# Surface Recognition in a Designed Minibinder Against a DUF3189 Family Protein

## The covered surface and the starting design

The surface covered by the binder was largely greasy: the ends of several strands and the faces of two helices formed a nonpolar floor, and loops carrying polar and charged groups lay along its edges. The target was the DUF3189 family protein from *Thermanaerosceptrum fracticalcis*, and the binder was a minibinder of 69 residues. All structures and binding outcomes described here were computed from models; none has been measured in an experiment.

Target sequence: MWRIAVKIVYLDQLGCHASVLAASWYAGFYDETMHSRDILKLPHFAAHTDFRVGKLYYVGKDTRGTELFTLGVGSEGKIISIAALDLFKLLEAKEQVLVIDVSPCNHFFIRLCWYLQMIKPLKYMMSLCSAYFLKRELPKIKKLVKIKLDEIAQAKFSLYNRYIV

Starting binder sequence: SKDSLEAVVEILMAYYNKDIVKILLELVKVFFPDQFFDDDDGDDDDEKVERLADALVEVLGRLKKKYLN

A model of the two together, with the target as the first chain:
């Protein structure tokens, strides 16, 4: 059994919602049987650091040793996905690094809750609301990640067969 | 070598979208630290900076063709 990737970077607008859930689900820190309130315990969830866009955060590893990261990209998820893969190829990356944009799963209400957390009396309630909305997106996140991983596996298989034949 | 890289990055940020350049540089810093950001760099610092700058220019140029037109 081979590894699809050594490192995976999950993109969303701020690096602290769908990207955190995707990384945590892939690492085995969270699944659909857990309560939405348990999302509050996940690394970097709903964080208000100074550098939400442009800073890469480590979430953890899965059982195979795949390292999982989040990265906030604002609205540029598609562009960054394309550019990062091209850049890694040009720089001759020694390890396989995947970039998966899960920003489509961060709908408006999740992002609204994040901004409302700036109001101190609402911070916990808005964090909990965003976790509730985000859990409802978990099936969509899982589907998107699985589709992306399948596309990459098919690309590797096609390339391998071309060199044999 | 750090000063040379910062100058190249500032030029790229002025010419291209600043957030995209910043994000790509963060990815390089995290995933290629020994190749481009080793503090004990020897005589090949200029070559490393040139290689990184060339890769960034190439990627940004491809993006400009695809998404500016």
């Amino acid at each position: 059994m081979w590894r699809i990737a050594v490192k995976i970077v999950y993109l969303d607008q701020l690096g602290c919602h769908a990207s955190v859930l995707a990384a945590s689900w892939y690492a085995g820190f969270y699944d659909e049987t857990m309560h939405s309130r348990d999302i509050l315990k996940l690394p970097h969830f709903a964080a208000h650091t100074d550098f939400r866009v442009g800073k890469l955060y480590y979430v953890g590893k899965d059982t195979r040793g795949t390292e999982l990261f989040t990265l906030g990209v604002g609205s540029e998820g598609k562009i960054i996905s394309i550019a990062a893969l091209d850049l890694f190829k040009l720089l001759e990356a020694k390890e396989q690094v995947l970039v998966i944009d899960v920003s489509p799963c961060n709908h408006f209400f999740i992002r609204l809750c994040w901004y409302l957390q700036m109001i101190k009396p609402l911070k916990y309630m808005m964090s909990l609301c965003s976790a509730y909305f985000l859990k409802r997106e978990l099936p969509k996140i899982k589907k998107l990640v699985k589709i992306k991983l399948d596309e990459i596996a098919q690309a590797k298989f096609s390339l391998y067969n071309r060199y044999i034949v | 070598s750090k000063d040379s890289l910062e100058a190249v990055v500032e030029i790229l940020m002025a010419y291209y979208n600043k957030d995209i350049v910043k994000i790509l540089l963060e990815l390089v810093k995290v995933f290629f630290p020994d190749q481009f950001f080793d503090d004990d760099d020897g005589d090949d610092d200029d070559e490393k900076v040139e290689r990184l700058a060339d890769a960034l220019v190439e990627v940004l140029g491809r993006l400009k063709k695809k998404y500016l037109n």

In the starting design, helix 2 of the binder crossed the middle of this surface. Its Phe31 packed against target residues Lys7, Val9, Leu56, Phe69, Phe88 and Val97, and its Leu27 against target Leu56, Leu71 and Phe88. Helix 4 lay along the target helices, where binder Leu63 met Ile79 and Ala83 and binder Arg62 formed a salt bridge with Asp86. The short helix 3 touched target Leu91 through binder Phe36. Each trial below was built on the best design so far, which at the outset was this starting design.

## Helix 2 across the strands and loops

Trial 1 combined p.Glu26Lys + p.Phe31Val, both on helix 2, and was predicted to diminish binding. Binder Glu26 had packed on target Gly54, Lys55 and Leu56 and hydrogen-bonded to the backbone of Leu56; Lys26 kept only a hydrogen bond to the backbone of Gly54. Val31 touched just Phe88 and Val97 of the six target residues that Phe31 had reached. The smaller side chain probably filled the greasy site less well, although the two mutations were not separated. Neither was carried forward.

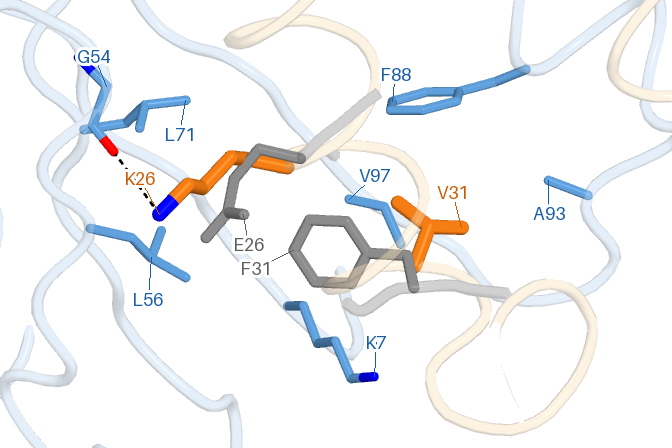
Close-up of p.Phe31Val and p.Glu26Lys, with the old side chains in gray, the new ones in orange and the target residues, including Lys7, Gly54, Leu56, Phe88 and Val97, in blue. Dashes in these pictures mark polar contacts in a single prediction; the description keeps to bonds found in a majority of the models.

Trial 2 introduced p.Leu27Phe + p.Phe32Met + p.Leu63Val + p.Tyr67Phe, and the set came out ahead in the prediction. On helix 2, Phe27 gave up target Leu56 but reached Val9, Ile80, Ala84 and Val99 while keeping Leu71 and Phe88. Met32, in the loop after that helix, held the same three contacts as Phe32: Phe88, Leu91 and Ala93. On helix 4, Val63 kept Ile79 but lost Ala83, while Phe67 added Lys78 and Ile79 to Ile82. The larger aromatic ring at position 27 may have helped by covering more nonpolar surface, but the gain belongs to the group. All four mutations were carried into the best design so far.

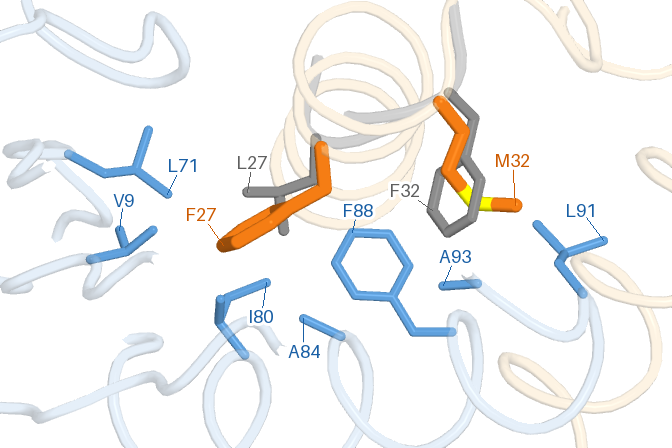
Close-up of p.Leu27Phe and p.Phe32Met with target residues Val9, Leu71, Ile80, Ala84, Phe88, Leu91 and Ala93.

In trial 3, p.Phe27Trp + p.Arg62Tyr was computed to be unfavorable. Trp27 still packed on target Val9, Leu71, Ala84, Phe88 and Val99 and gained Val97, but it lost Ile80. On helix 4, Tyr62 replaced the salt bridge to target Asp86 with only faint contact there and at Ile82. Tyrosine has no positive charge to pair with the aspartate, which may have contributed; the bulk of tryptophan is an equally open explanation. The best design so far retained Phe27 and Arg62.

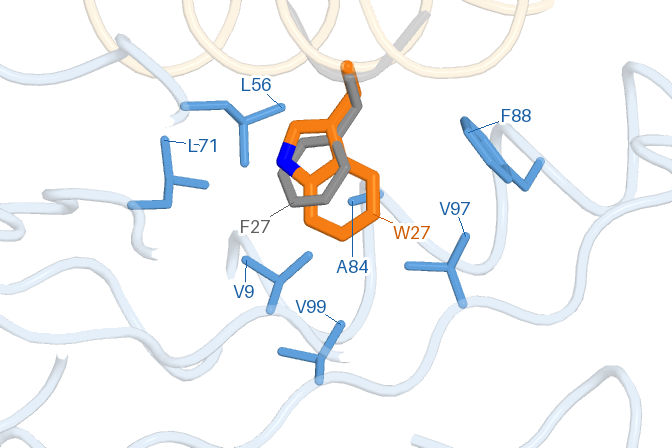
Close-up of p.Phe27Trp with target residues Val9, Leu56, Leu71, Ala84, Phe88, Val97 and Val99.

Trial 4 brought together p.Glu26Ile + p.Met32Leu + p.Ala55Ser + p.Lys66Glu, and computed binding went down. Ile26 packed on target Gly54 but lost Lys55, Leu56 and the hydrogen bond to the Leu56 backbone. Leu32 and Ser55 preserved the contacts of the residues they replaced, with Ser55 still on target Leu90 and Leu91. At the end of helix 4, Lys66 had made only slight contact with Ile82, and Glu66 made none that lasted. The loss of a polar partner at position 26 is a plausible cause, not an isolated one. None of the four was kept.

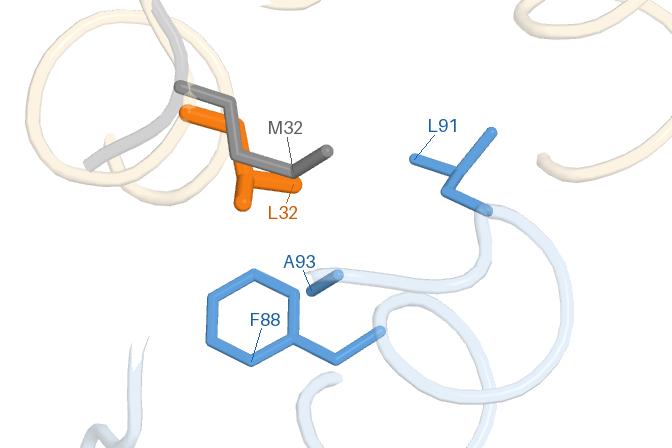
Close-up of p.Met32Leu with target residues Phe88, Leu91 and Ala93.

Trial 5 paired p.Ile23Leu + p.Arg62Lys, a combination predicted to be tolerated, with binding about level. Binder Ile23, on helix 2, had packed on target Val73 and Ile80; Leu23 held both and added Gly54 and Leu71. Lys62 lost the salt bridge to Asp86 despite keeping its positive charge. Leucine and isoleucine are similar in size and greasiness, which fits the small effect, though a gain at one site could have masked a loss at the other. The best design so far was unchanged.

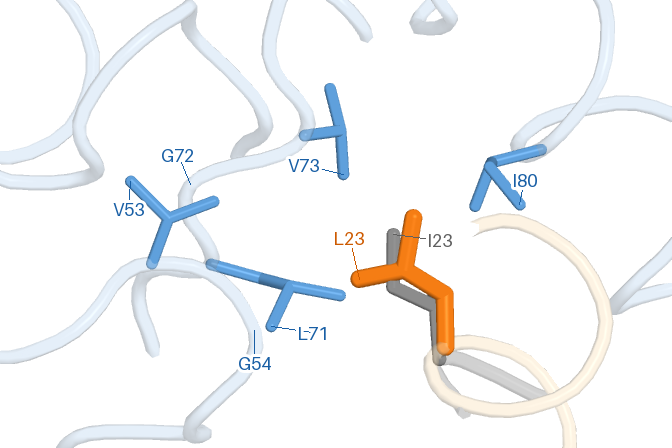
Close-up of p.Ile23Leu with target residues Val53, Gly54, Leu71, Gly72, Val73 and Ile80.

## Helix 3 and the Leu91 edge

Trial 6 moved to helix 3 with p.Gln35Leu + p.Phe36Tyr, and the prediction showed no real change. Gln35 had brushed target Leu91 and Lys94, whereas Leu35 packed properly on Leu91. Tyr36 lost the steady contact that Phe36 had made with the same leucine. One nonpolar contact thus seems to have stood in for another. Neither mutation entered the best design so far.

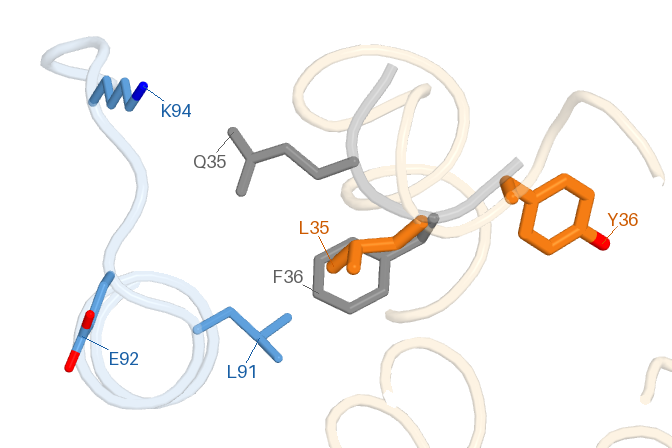
Close-up of p.Gln35Leu and p.Phe36Tyr with target residues Leu91, Glu92 and Lys94.

In trial 7, p.Phe27Tyr + p.Val30Phe + p.Phe31Asp + p.Phe36Trp was predicted to be severely damaging. The model no longer placed the binder reliably, so no new contacts can be read. Before the change, Phe27 and Phe31 had covered the strands and target Phe88, Val30 had touched target Leu56, and Phe36 had met Leu91. Putting a charged aspartate on so greasy a surface is a likely contributor, but four mutations were made at once. All were dropped.

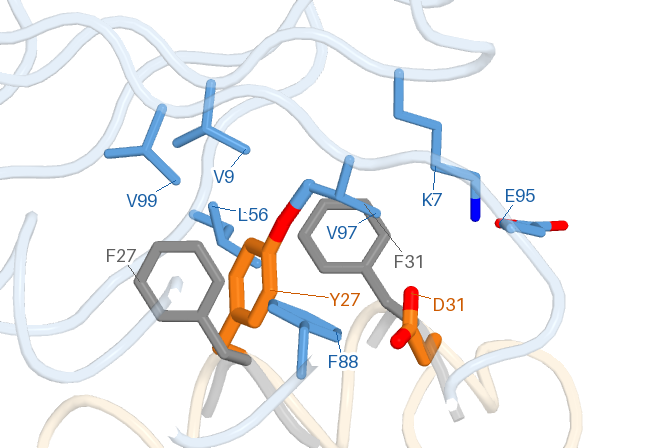
Close-up of p.Phe27Tyr and p.Phe31Asp with target residues Lys7, Val9, Leu56, Phe88, Glu95, Val97 and Val99.

Trial 8 joined p.Phe36Tyr + p.Arg51Asn, and computed binding stayed essentially where it was. Tyr36 again lacked a steady contact with the target. On helix 4, Arg51 had hydrogen-bonded to the backbone of target Leu91, while Asn51, which is shorter, only grazed that residue. These contacts at the edge therefore appear to contribute little to the prediction. The best design so far kept Phe36 and Arg51.

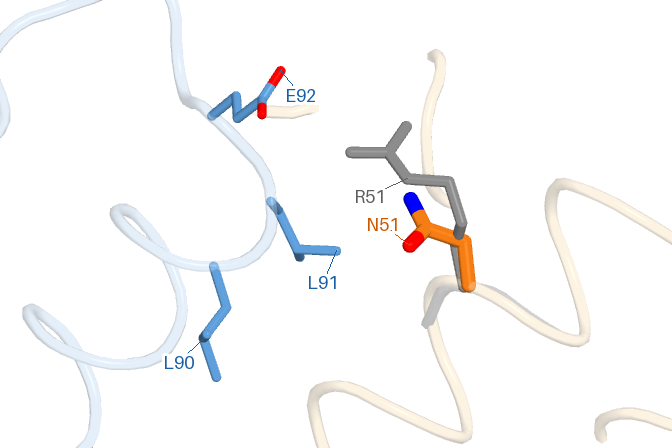
Close-up of p.Arg51Asn with target residues Leu90, Leu91 and Glu92.

Trial 9 tested p.Phe31His + p.Gln35Phe + p.Phe36Arg + p.Val63Leu, which came out far behind in the prediction. His31 kept target Lys7, Leu56, Phe69 and Phe88 but lost Val9 and Val97. Phe35 gained Leu91 as Arg36 let it go, and Leu63 added Ala83 to Ile79. Histidine is aromatic but more polar than phenylalanine, which may suit the nonpolar floor less well. The remaining contacts do not account for so large a drop, and no mutation was retained.

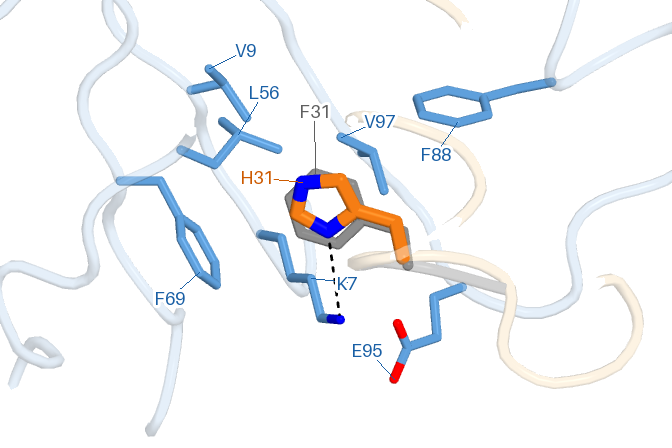
Close-up of p.Phe31His with target residues Lys7, Val9, Leu56, Phe69, Phe88, Glu95 and Val97.

Trial 10 carried p.Ile23Lys + p.Glu26Gln + p.Phe31Ser + p.Leu52Glu and was computed to be strongly unfavorable. Once more, the binder had no dependable position in the model. The original residues had offered greasy contacts from Ile23 and Phe31, a hydrogen bond from Glu26 to the backbone of target Leu56, and a light touch from Leu52, on helix 4, to Leu91. Replacing three nonpolar side chains with polar or charged ones probably weakened the match to the surface. The best design so far stood.

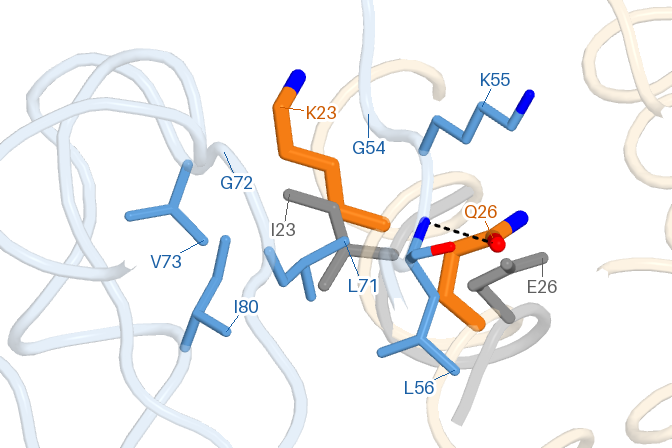
Close-up of p.Ile23Lys and p.Glu26Gln with target residues Gly54, Lys55, Leu56, Leu71, Gly72, Val73 and Ile80.

## The far end of helix 4 and the outward faces

Trial 11 placed p.Tyr15Lys + p.Leu68Tyr in helices 1 and 4, and the pair was predicted to boost binding. Position 15 made no steady contact with the target before or after. At position 68, leucine had also stood clear, but Tyr68 packed on target Ile79. The larger aromatic side chain may explain the gain, though the effect of Lys15 was not tested alone. Both mutations joined the best design so far.

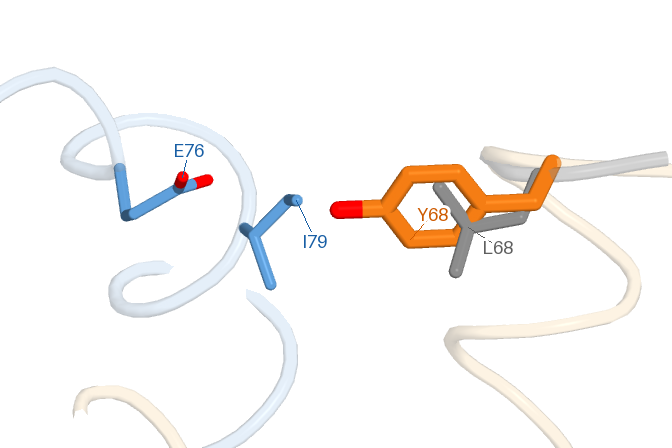
Close-up of p.Leu68Tyr with target residues Glu76 and Ile79.

For trial 12, p.Ser4Leu + p.Glu58Gln was predicted to be tolerated, with no meaningful shift in binding. Residue 4, on helix 1, lay away from the target in either form. On helix 4, Gln58 packed on target Leu90 just as Glu58 had. The negative charge at position 58 thus seems to matter little, and the best design so far kept Ser4 and Glu58.

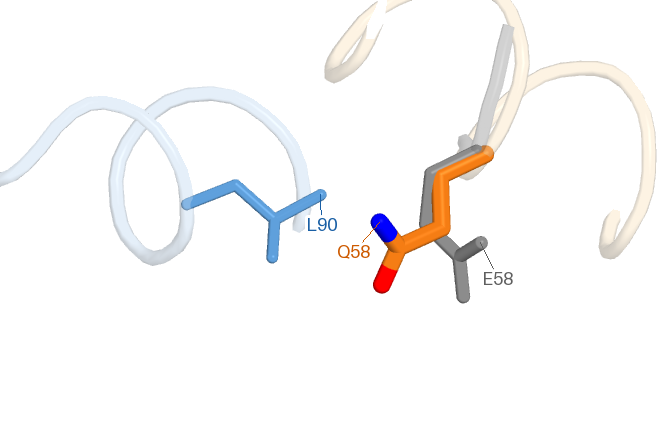
Close-up of p.Glu58Gln with target residue Leu90.

Trial 13 altered the acidic stretch before helix 4 and the start of that helix with p.Asp39Glu + p.Asp46Lys; computed binding held steady. Neither position contacted the target before or after, even though Asp46Lys reversed a charge. Distance from the interface is the simplest explanation. The best design so far was left as it was.

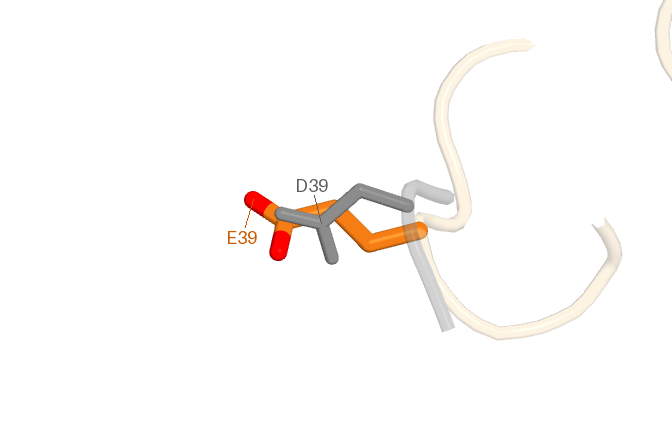
Close-up of p.Asp39Glu, where no target residue is close enough to be drawn.

## From the central strands to helix 1

Trial 14 combined p.Asn17Asp + p.Ile23Ala + p.Phe31Leu + p.Glu58Asp and was predicted to be damaging. Asp17, in the loop before helix 2, put a negative charge near target Glu76. Ala23 kept Ile80 but lost Gly54 and Val73. Leu31 held Lys7, Val9, Leu56 and Phe69, and its backbone gained a hydrogen bond to Lys7, but it lost Phe88 and Val97. Asp58 stayed on Leu90. Smaller nonpolar side chains at positions 23 and 31 probably left less surface covered, though the shares cannot be divided. All four were set aside.

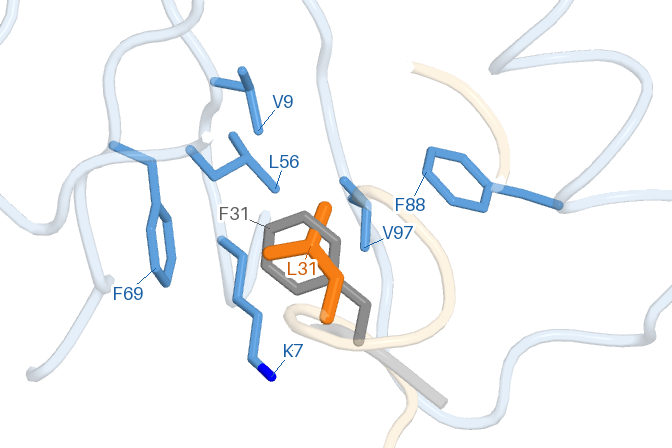
Close-up of p.Phe31Leu with target residues Lys7, Val9, Leu56, Phe69, Phe88 and Val97.

In trial 15, p.Glu58Gln + p.Gly61Asp left predicted binding about equal. Gln58 again packed on target Leu90, and position 61, also on helix 4, touched nothing on the target as glycine or as aspartate. The added charge was presumably too remote to matter. Neither change was adopted.

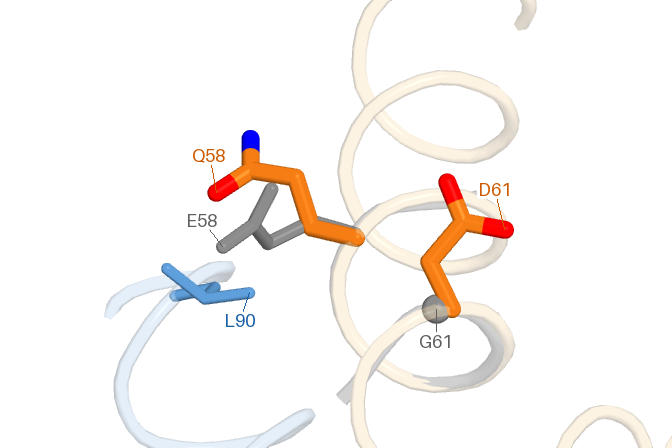
Close-up of p.Glu58Gln and p.Gly61Asp with target residue Leu90.

Trial 16 made p.Phe31Trp + p.Lys66Leu, and computed binding went down sharply. Trp31 abandoned all six target contacts of Phe31, packing instead on Leu91 and Ala93 and hydrogen-bonding to the backbone of Glu95. The whole binder shifted, and Met32 lost target Phe88. Leu66 made no steady contact. Tryptophan may simply have been too large for the site that phenylalanine occupied. The best design so far retained Phe31 and Lys66.

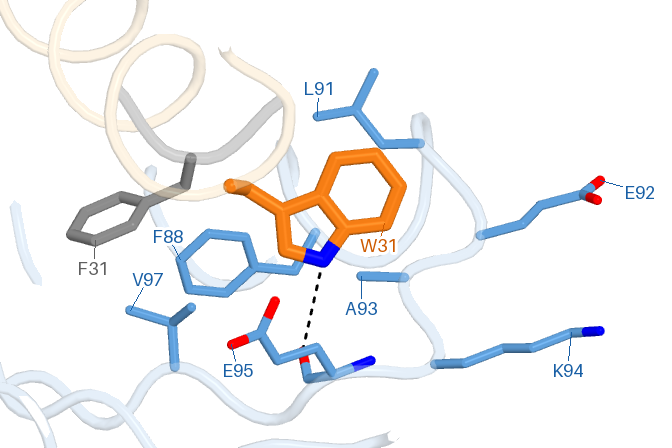
Close-up of p.Phe31Trp with target residues Phe88, Leu91, Glu92, Ala93, Lys94, Glu95 and Val97.

Trial 17 changed helix 1 and the acidic loop through p.Ile11Ala + p.Asp38Pro, and it fell far behind in the prediction. Neither original residue had made steady contact with the target; Ala11 merely brushed Leu90, and Pro38 touched nothing. Yet the binder shifted, and helix 2 lost contacts from Ile23 to Val73, Leu24 to Ala84 and Phe27 to Ile80. The contacts do not show which mutation caused the movement, or why. Neither was carried forward.

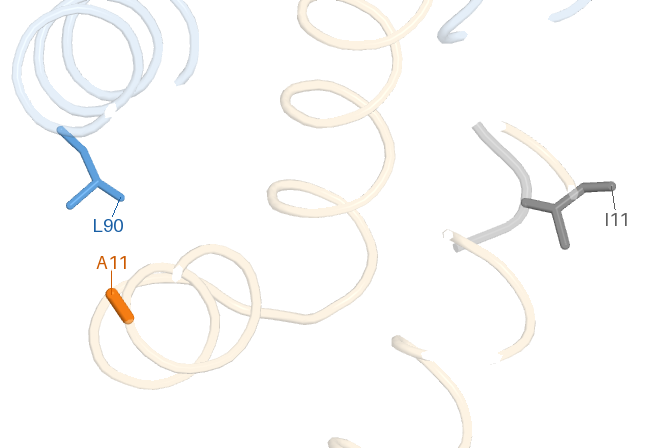
Close-up of p.Ile11Ala, with the old binder laid onto the new pose and target residue Leu90 drawn.

## The final complex

The overall best was the design that emerged from trial 11. It carried p.Leu27Phe, p.Phe32Met, p.Leu63Val, p.Tyr67Phe, p.Tyr15Lys and p.Leu68Tyr, and it was predicted to bind far better than the starting design.

Final binder sequence: SKDSLEAVVEILMAKYNKDIVKILLEFVKVFMPDQFFDDDDGDDDDEKVERLADALVEVLGRVKKKFYN

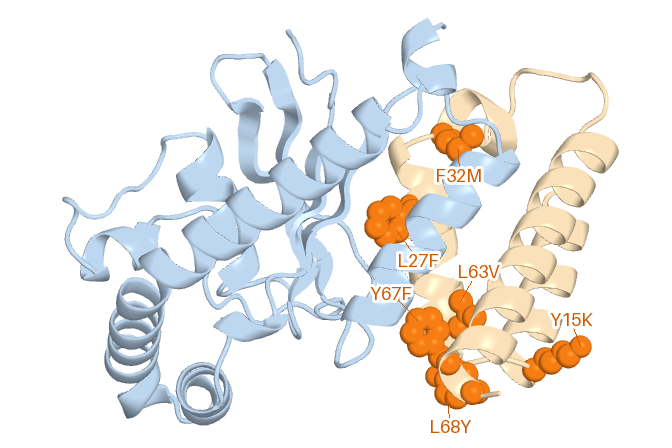
The whole final complex, with the target in pale blue, the binder in pale orange and the side chains that differ from the start as orange spheres.

## What this surface asks of a binder

The predictions favored a greasy helix 2 centered on Phe27 and Phe31. Position 31 gave the most consistent signal: valine, aspartate, histidine, serine, leucine and tryptophan all appeared in trials that fell behind. Every one had companion mutations, so the preference for phenylalanine is strong but not isolated. At position 27, phenylalanine arrived with a group that improved the prediction, while tryptophan and tyrosine appeared in groups that lowered it.

Around this center, a medium-sized nonpolar side chain was favored at position 23. Leucine was tolerated there, whereas alanine and lysine occurred in losing combinations. Glutamate at position 26 remained the best supported choice beside target Leu56, since lysine, isoleucine and glutamine all came with losses, again in company.

On helix 4, the predictions favored aromatic residues at positions 67 and 68 near target Ile79, although neither was tested alone. The edge near Leu91 was more forgiving: Phe36Tyr was tolerated twice, with Gln35Leu or Arg51Asn. So were Arg62Lys, alongside Ile23Leu, and Glu58Gln, in two pairings.

The predictions advise against placing charged or strongly polar groups over the central strands, and against assuming that a bigger aromatic ring is always better. They also counsel caution away from the interface: several outward positions accepted changes, but the pair Ile11Ala and Asp38Pro displaced the binder without either original residue having held the target.